The target was a LURP-one-related family protein.

Target sequence: MHRLFIDQKLWSVRERFTVNDESGRPVYQVEGSLFQIPKQFTIRDVAGRERARVWKQPMSWLARFFVEVEGVQVATIRKELSFLRPRYSIEGPGLSVTGDFWNMSFELHRGASPIGRVDKKWMTVRDRYAVEVDNPDDELVVLGVVLAIDYVKRQEQAAASAG

Starting minibinder sequence: MNKKEKKKVIKDAYDILKDFYDNHGSVEVAGERIKEKADENPDNDPALFIFEMVYEAIAVGDDVAMKFLLSMFEKSLKKL

Folding the sequences together gives this model.
């Protein structure tokens, strides 16, 4: 099991933030910018090399995000229409996501095998959460999916505040 | 956001979007107005998300999104 940590307060529409290991050392730099069309986040390693990209489909009513790893689209995340709880679907080879998206407590699977999850116990300490990854080969797709879902959740919270 | 701050943010977003939509405005001018309001709210993430939603609808030219946002803002302003 391998953990990455995201400081939720630094995750905004305009600011860069780091993804750190358990020792607090940077592993990735996530970059987004305000008023970018299409909306996107790049994930770079510490050497500055782009390893993944998460981007939003333009002209989409329900949030739809694409995850690219090393230039290859590996997942599409869609927010589904729901009345009681947020629901998301993932399109990718055998990928699925289940859990409590309202509380950021969910798990990603490839077929029957879990590949990663969000560990909410860190959210109550320093507005951080942990992303747990079972296999390093899945690290970037897991991170990309978590980033996409959290962005949609924040956007919906803002829209709900406006409505 | 507190109630007073929320009302101002939603009113500002609404006024920009309504003026653009009703008057077939310039994307560039509306974009500048949105960015000015964002600059007035530099650390207010909920406000920045609201302004970004308006900006995206205008910049993409998504008529249905613009109508939806206008309706949502109108309902919220009546409540506030």
């Amino acid at each position: 099991m391998h953990r990455l940590f995201i400081d939720q307060k630094l995750w905004s529409v305009r600011e860069r933030f780091t993804v750190n290991d358990e020792s607090g050392r940077p592993v990735y730099q996530v970059e987004g910018s305000l008023f970018q069309i299409p909306k996107q986040f790049t994930i770079r390693d510490v050497a500055g090399r782009e390893r993944a990209r998460v981007w939003k489909q333009p002209m989409s009513w329900l949030a739809r995000f694409f995850v690219e790893v090393e230039g290859v689209q590996v997942a599409t995340i869609r927010k589904e229409l729901s009345f009681l709880r947020p629901r998301y679907s993932i399109e990718g080879p055998g990928l699925s996501v289940t859990g409590d998206f309202w509380n950021m407590s969910f798990e990603l699977h490839r077929g029957a095998s879990p590949i990663g999850r969000v560990d909410k116990k860190w959210m109550t300490v320093r507005d951080r959460y942990a992303v747990e990854v079972d296999n390093p080969d899945d690290e970037l797709v897991v991170l990309g999916v978590v980033l996409a879902i959290d962005y949609v959740k924040r956007q919906e919270q803002a829209a709900a505040s406006a409505g | 956001m507190n109630k007073k701050e929320k009302k101002k943010v939603i009113k500002d977003a609404y006024d920009i979007l309504k003026d653009f939509y009703d008057n077939h405005g310039s994307v560039e001018v509306a974009g500048e107005r949105i960015k000015e309001k964002a600059d007035e709210n530099p650390d207010n993430d909920p406000a920045l998300f609201i302004f970004e939603m308006v900006y995206e609808a205008i910049a993409v030219g998504d008529d249905v999104a613009m109508k939806f946002l206008l309706s949502m803002f109108e309902k919220s302003l009546k409540k506030l």

All complex structures were predicted, and every effect on binding was computed from them rather than measured.

The first mutant, L48Q/D62H, scored far below the starting design, which remained the reference. Binder L48, on helix 3, had rested against target L34, while loop residue D62 had only grazed target M59. The mutant could not be placed reliably on the target. A polar amide may have been a poor partner for L34, although the two changes were not separated.

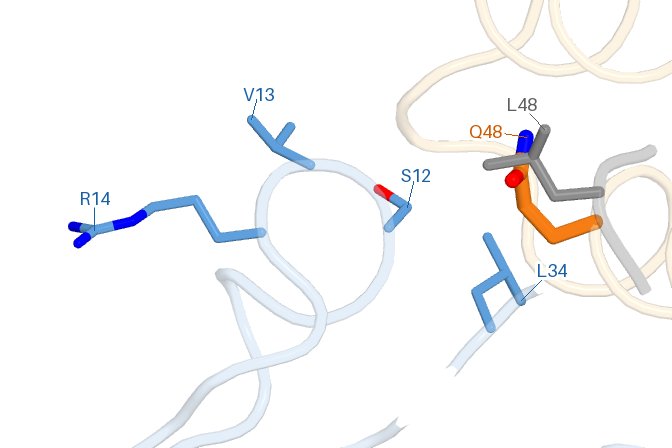
L48Q near target V13 and L34, with the old side chain in gray, the new one in orange and target residues in blue. Here and below, any dashes link polar atoms that lie close in one sampled model; the text goes by what most predictions agree on, which may be fewer bonds.

D62T/A65K was predicted to be harmless, with no real gain. On helix 4, K65 kept the alanine's contact with target W61 and also reached target M59, while T62 had no consistent partner. Binder V60 picked up target I37. The added packing did not register as a benefit, and neither change was kept.

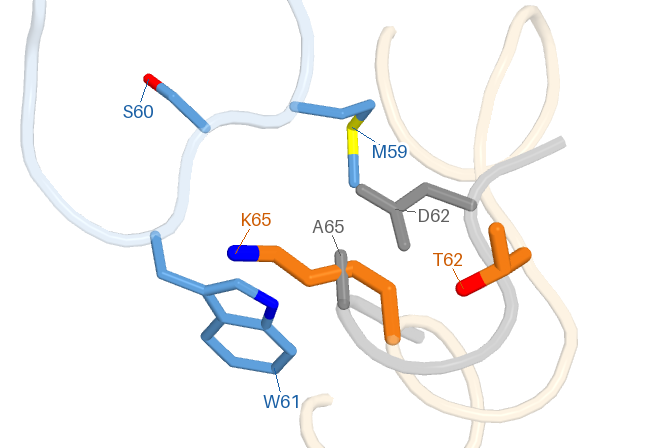
A65K and D62T beside target M59, S60 and W61.

K6T/M53L underperformed the reference in silico and was dropped. Binder K6, on helix 1, had hydrogen-bonded to the backbone of target S161, and M53, on helix 3, had lain against target Q155 and A159. Both replacements were shorter and may have failed to reach this target helix, but the modelled complex was too uncertain to show it.

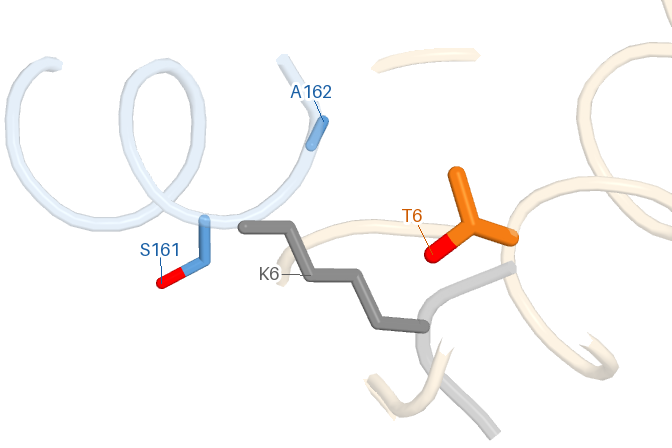
K6T next to target S161 and A162.

For P46I/L48I/F49K/S76R, the predicted effect was positive. On helix 3, F49 had lain among target V13, Y151, R154, Q155 and A158. K49 kept Y151 and A158 and added a salt bridge to target E15, plausibly because lysine offers both a hydrocarbon stem and a charged tip. I46 settled against target A158, which proline had only brushed, whereas I48 touched the target lightly. On helix 4, R76 hydrogen-bonded to the backbone of target S161, where serine had bonded to A162, and binder K6 lost its hold on S161. No single change could be credited, and all four entered the new reference.

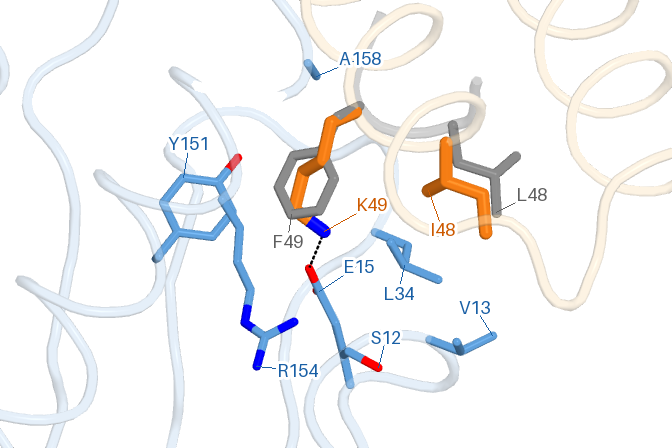
F49K and L48I among target V13, E15, L34, Y151 and A158.

I46V/R76S scored level with the reference, which was retained. V46 still met target A158, and S76 returned to the backbone of target A162. Binder K6 regained its hydrogen bond to target S161, while binder E56 and D62 lost contact with target M59. The tie suggested that the preceding gain had not depended on arginine at position 76.

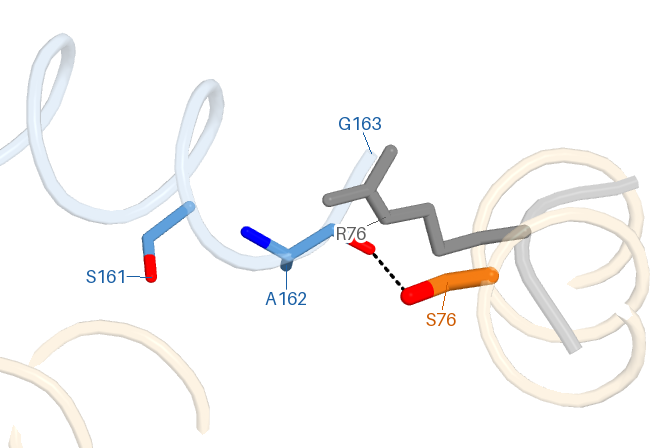
R76S alongside target S161, A162 and G163.

K35R/E52D outperformed the reference in silico by a wide margin. On helix 2, binder K35 had simply leaned on target F35, whereas R35 also hydrogen-bonded to its backbone. On helix 3, D52 gave up the glutamate's hydrogen bond to target Y151 for one to the F35 backbone, keeping the salt bridge with target K39 and staying near the like-charged target E15. Elsewhere, binder D43 gained a backbone hydrogen bond to target K9, and binder I46 and M53 reached target Q157 and Q155, respectively. The shorter acid may have let helix 3 seat more snugly. This mutant became the reference.

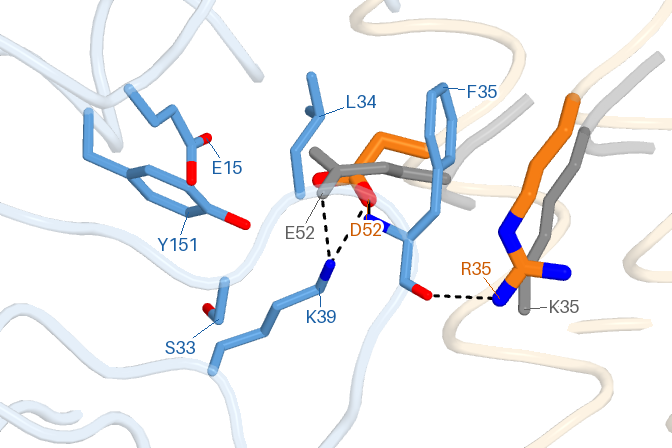
E52D and K35R with target E15, L34, F35, K39 and Y151.

P42A/I48L was predicted to be very harmful and was discarded. In the reference, I48 now sat against target V13 and L34, but leucine met target F35 instead, and binder R35 no longer packed there. In the loop, A42 lost proline's faint contact with V13, and neighbouring D43 lost its bond to target K9. Either the β-branched isoleucine or the rigid proline may have been holding this region in register.

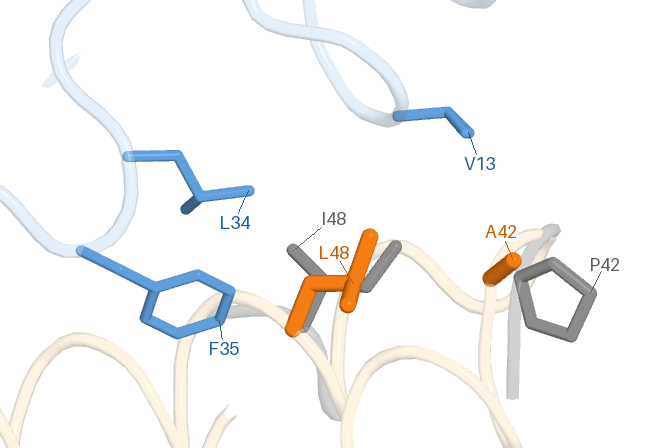
I48L and P42A near target V13, L34 and F35.

P42V/D52A/F68Y/R76L scored far below the reference, and no dependable binding arrangement emerged. Alanine could supply neither the salt bridge from D52 to target K39 nor its side-chain hydrogen bonding, which made it a likely culprit. However, the mutant also replaced the loop proline and the arginine lying on target A162 and G163. Binder F68 had had no stable partner to lose.

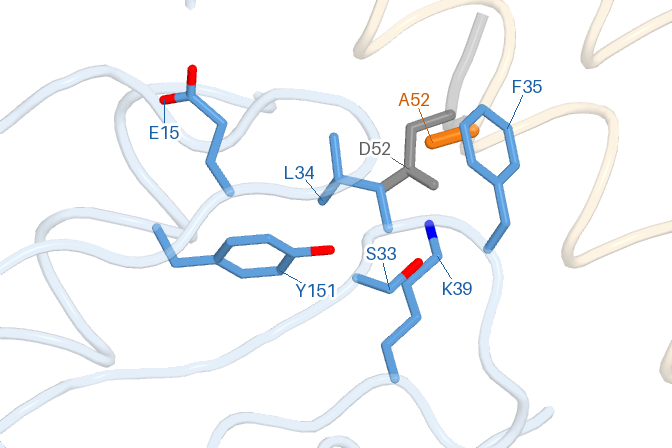
D52A facing target L34, F35 and K39.

The predicted effect of A38V/A59W was strongly negative. Binder A38, on helix 2, had sat against target F35, and A59, on helix 3, against target I37. Alanines in contact often mark places with little spare room, so the larger side chains may have crowded this target loop. No trustworthy complex was obtained to check that idea.

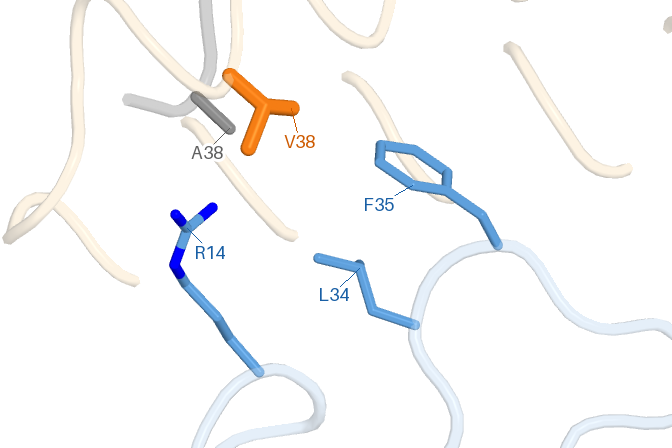
A38V beside target R14, L34 and F35.

I10L/R35Y/F51Y/D62N underperformed badly in silico, leaving the binder's position unresolved. I10, on helix 1, had contacted target A162, while D62 had had no regular partner. Binder R35 and F51 had both flanked target F35. An aromatic ring in place of the arginine, or a hydroxyl added to F51, could have disturbed the pocket around that target residue.

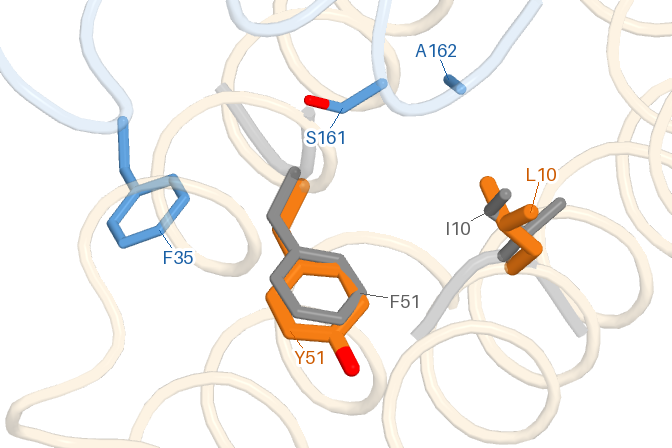
I10L and F51Y with target F35, S161 and A162.

F51A/D52N also scored far below the reference. Alanine removed the ring that had met target F35, and asparagine kept roughly the size of D52 without the charge that had paired with target K39. The prediction did not settle on a credible complex, so lost packing and lost charge both remained possible explanations.

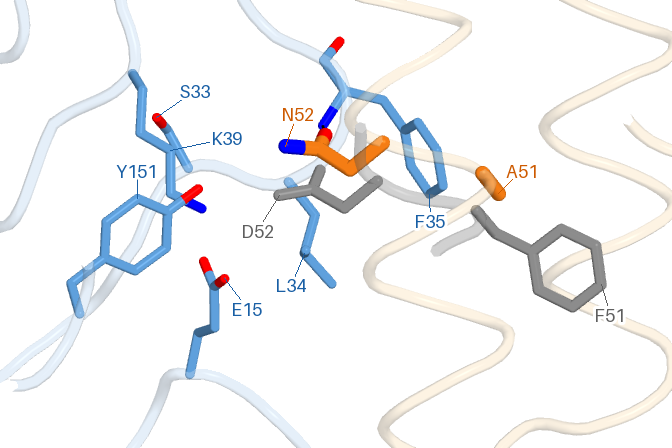
D52N and F51A near target L34, F35 and K39.

I10M/D62V was predicted to be strongly harmful. M10 still touched target A162, and V62, like the aspartate, found no lasting partner. However, binder I50 and M72 lost A162, and binder M53 lost target A158. New contacts from binder K6 to target S161 and from binder D63 to target I37 did not compensate. The longer methionine may have nudged the target helix away, although an effect of valine on the binder loop could not be excluded.

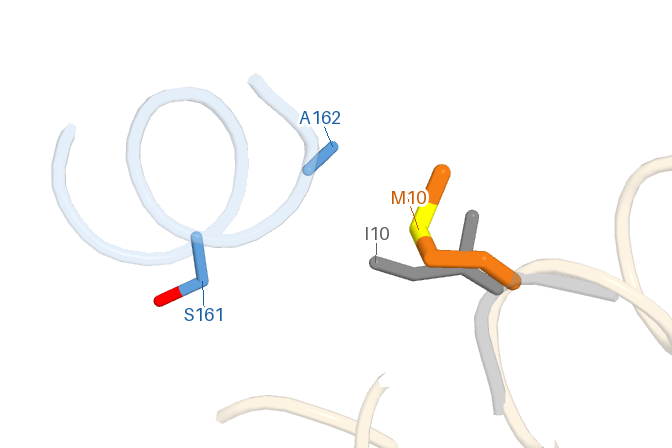
I10M next to target S161 and A162.

With I10S/R35M/M53N/R76Y, the predicted effect was large and negative, and the binding mode was uncertain. Binder I10 had met target A162, and M53 had spanned target Q155, A158 and A159. Small polar replacements probably suited this alanine-rich surface poorly. The same mutant removed the arginines that had contacted target F35 and the target's C-terminal end, so the cause could not be narrowed down.

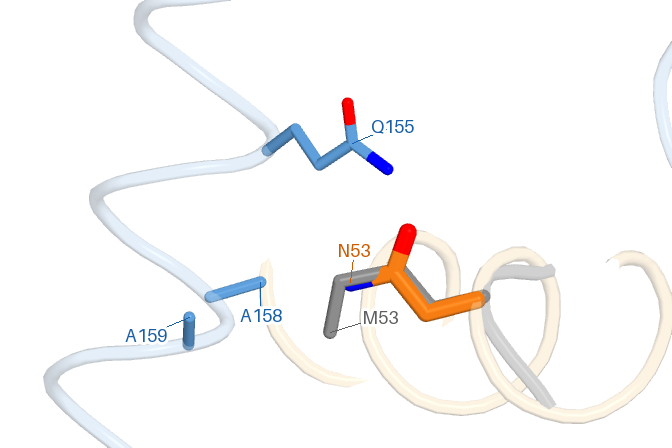
M53N, laid onto the reference pose, with target Q155, A158 and A159.

Y55K/V60I fell far below the reference in silico. Toward the end of helix 3, Y55 had covered target F35 and Q36, and V60 had touched target I37. Losing the broad aromatic face seemed a likelier cause than adding one carbon to valine, but the mutant gave no reliable structure to support this.

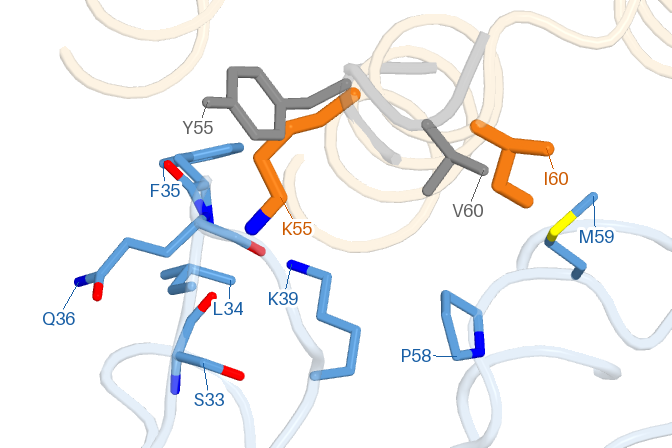
Y55K and V60I, superimposed on the reference pose, near target F35, Q36, P58 and M59.

R35S/A38R/K49M/E56H was predicted to be very harmful and could not be positioned with confidence. It removed the salt bridges from binder K49 to target E15 and from binder E56 to target K56. Around target F35, it also shortened R35 and put a bulky arginine in place of A38. Either the lost charge pairing or the reshaped pocket might have been enough.

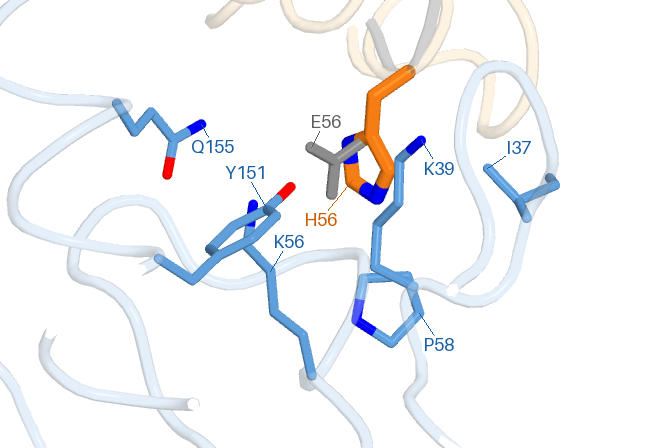
E56H, placed on the reference pose, among target I37, K39 and K56.

D45I/D52W/A59L/F68L greatly underperformed in silico, with no convincing placement on the target. Binder D45 had rested on target S12 and A59 on target I37, while F68 had lacked a persistent contact. Tryptophan at position 52 put a large neutral ring where a small acid had engaged target F35 and K39, a plausible but unisolated cause.

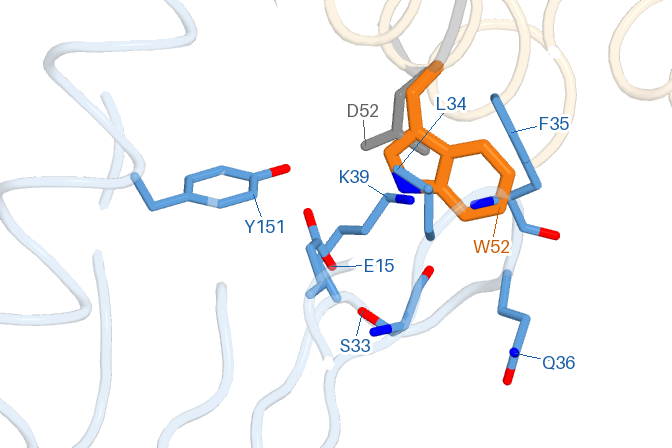
D52W, overlaid on the reference pose, with target E15, F35, K39 and Y151.

D52E/R76A scored far below the reference. E52 kept the salt bridge to target K39 but hydrogen-bonded to target Y151 again instead of the F35 backbone. The contacts from binder D43 to target K9 and from binder I46 to target Q157 disappeared. A76 kept target G163 but lost A162. Since R35 was still present and serine had earlier been tolerated at position 76, the result pointed to the length of the acid, without proving it.

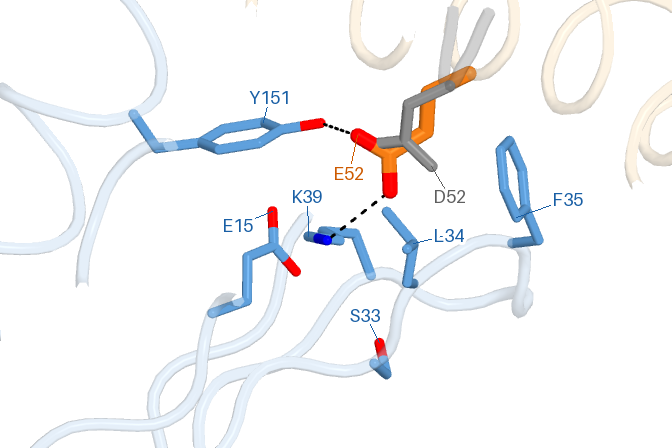
D52E beside target F35, K39 and Y151.

V60L/M72S was predicted to be helpful. At the end of helix 3, V60 had reached only target I37, whereas L60 extended across target I37, P58 and M59. On helix 4, M72 had lain against target A159, A162 and G163, and serine merely skimmed the latter two. Broader hydrophobic coverage by leucine may have outweighed that loss, although neither change was tested alone. Both were kept.

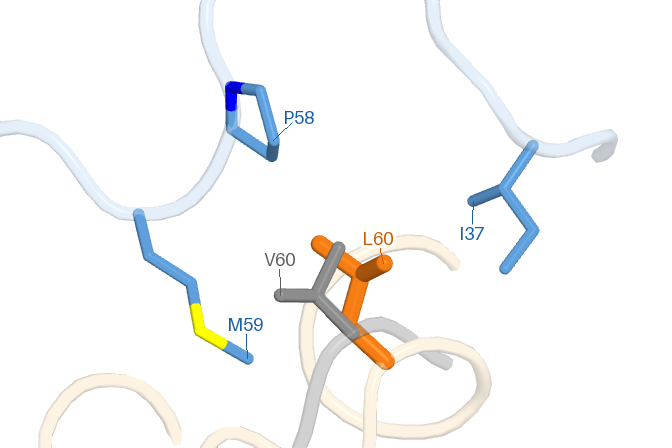
V60L with target I37, P58 and M59.

That mutant was the best design overall and scored far above the start, with a confidently predicted interface. It carried K35R/P46I/L48I/F49K/E52D/V60L/M72S/S76R.

Final sequence: MNKKEKKKVIKDAYDILKDFYDNHGSVEVAGERIREKADENPDNDIAIKIFDMVYEAIALGDDVAMKFLLSSFEKRLKKL

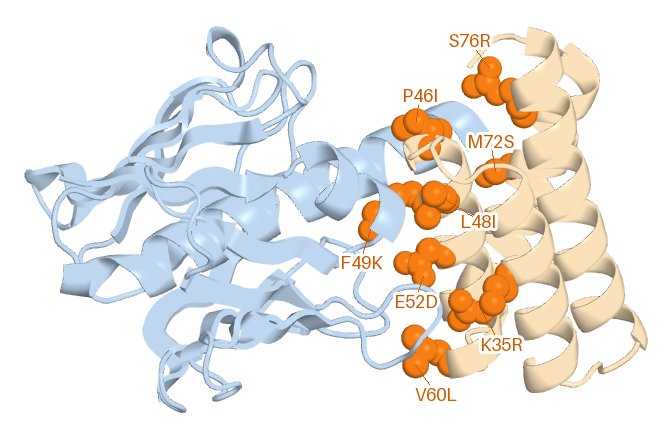
The whole final complex, with the target in pale blue, the binder in pale orange and side chains that differ from the start as orange spheres.

Taken together, the predictions favored a binder that enclosed target F35 using I34, R35 and a small A38 on helix 2, together with aromatic F51 and Y55 on helix 3. Beside this pocket they favored a short acid at binder position 52, able to reach both the F35 backbone and target K39. Further charge pairs joined binder K49 to target E15, binder E56 to target K56 and, in the final complex, binder D45 to target R154.

Nonpolar side chains carried much of the remaining modelled interface. Binder I48 met target V13 and L34, a small A59 met target I37, and L60 covered target I37, P58 and M59. Binder I10, I46, I50, M53 and F73 lined the target's C-terminal helix around A158, A159 and A162. There appeared to be some freedom for valine at binder position 46, threonine at 62, lysine at 65 and serine at 72 or 76.

The predictions disfavored mutants that neutralized or lengthened D52, removed the rings at 51 or 55, enlarged the alanines at 38 and 59, or replaced I10, P42, I48 or M53. Because every mutant combined several changes, these preferences for individual binder positions remained inferences.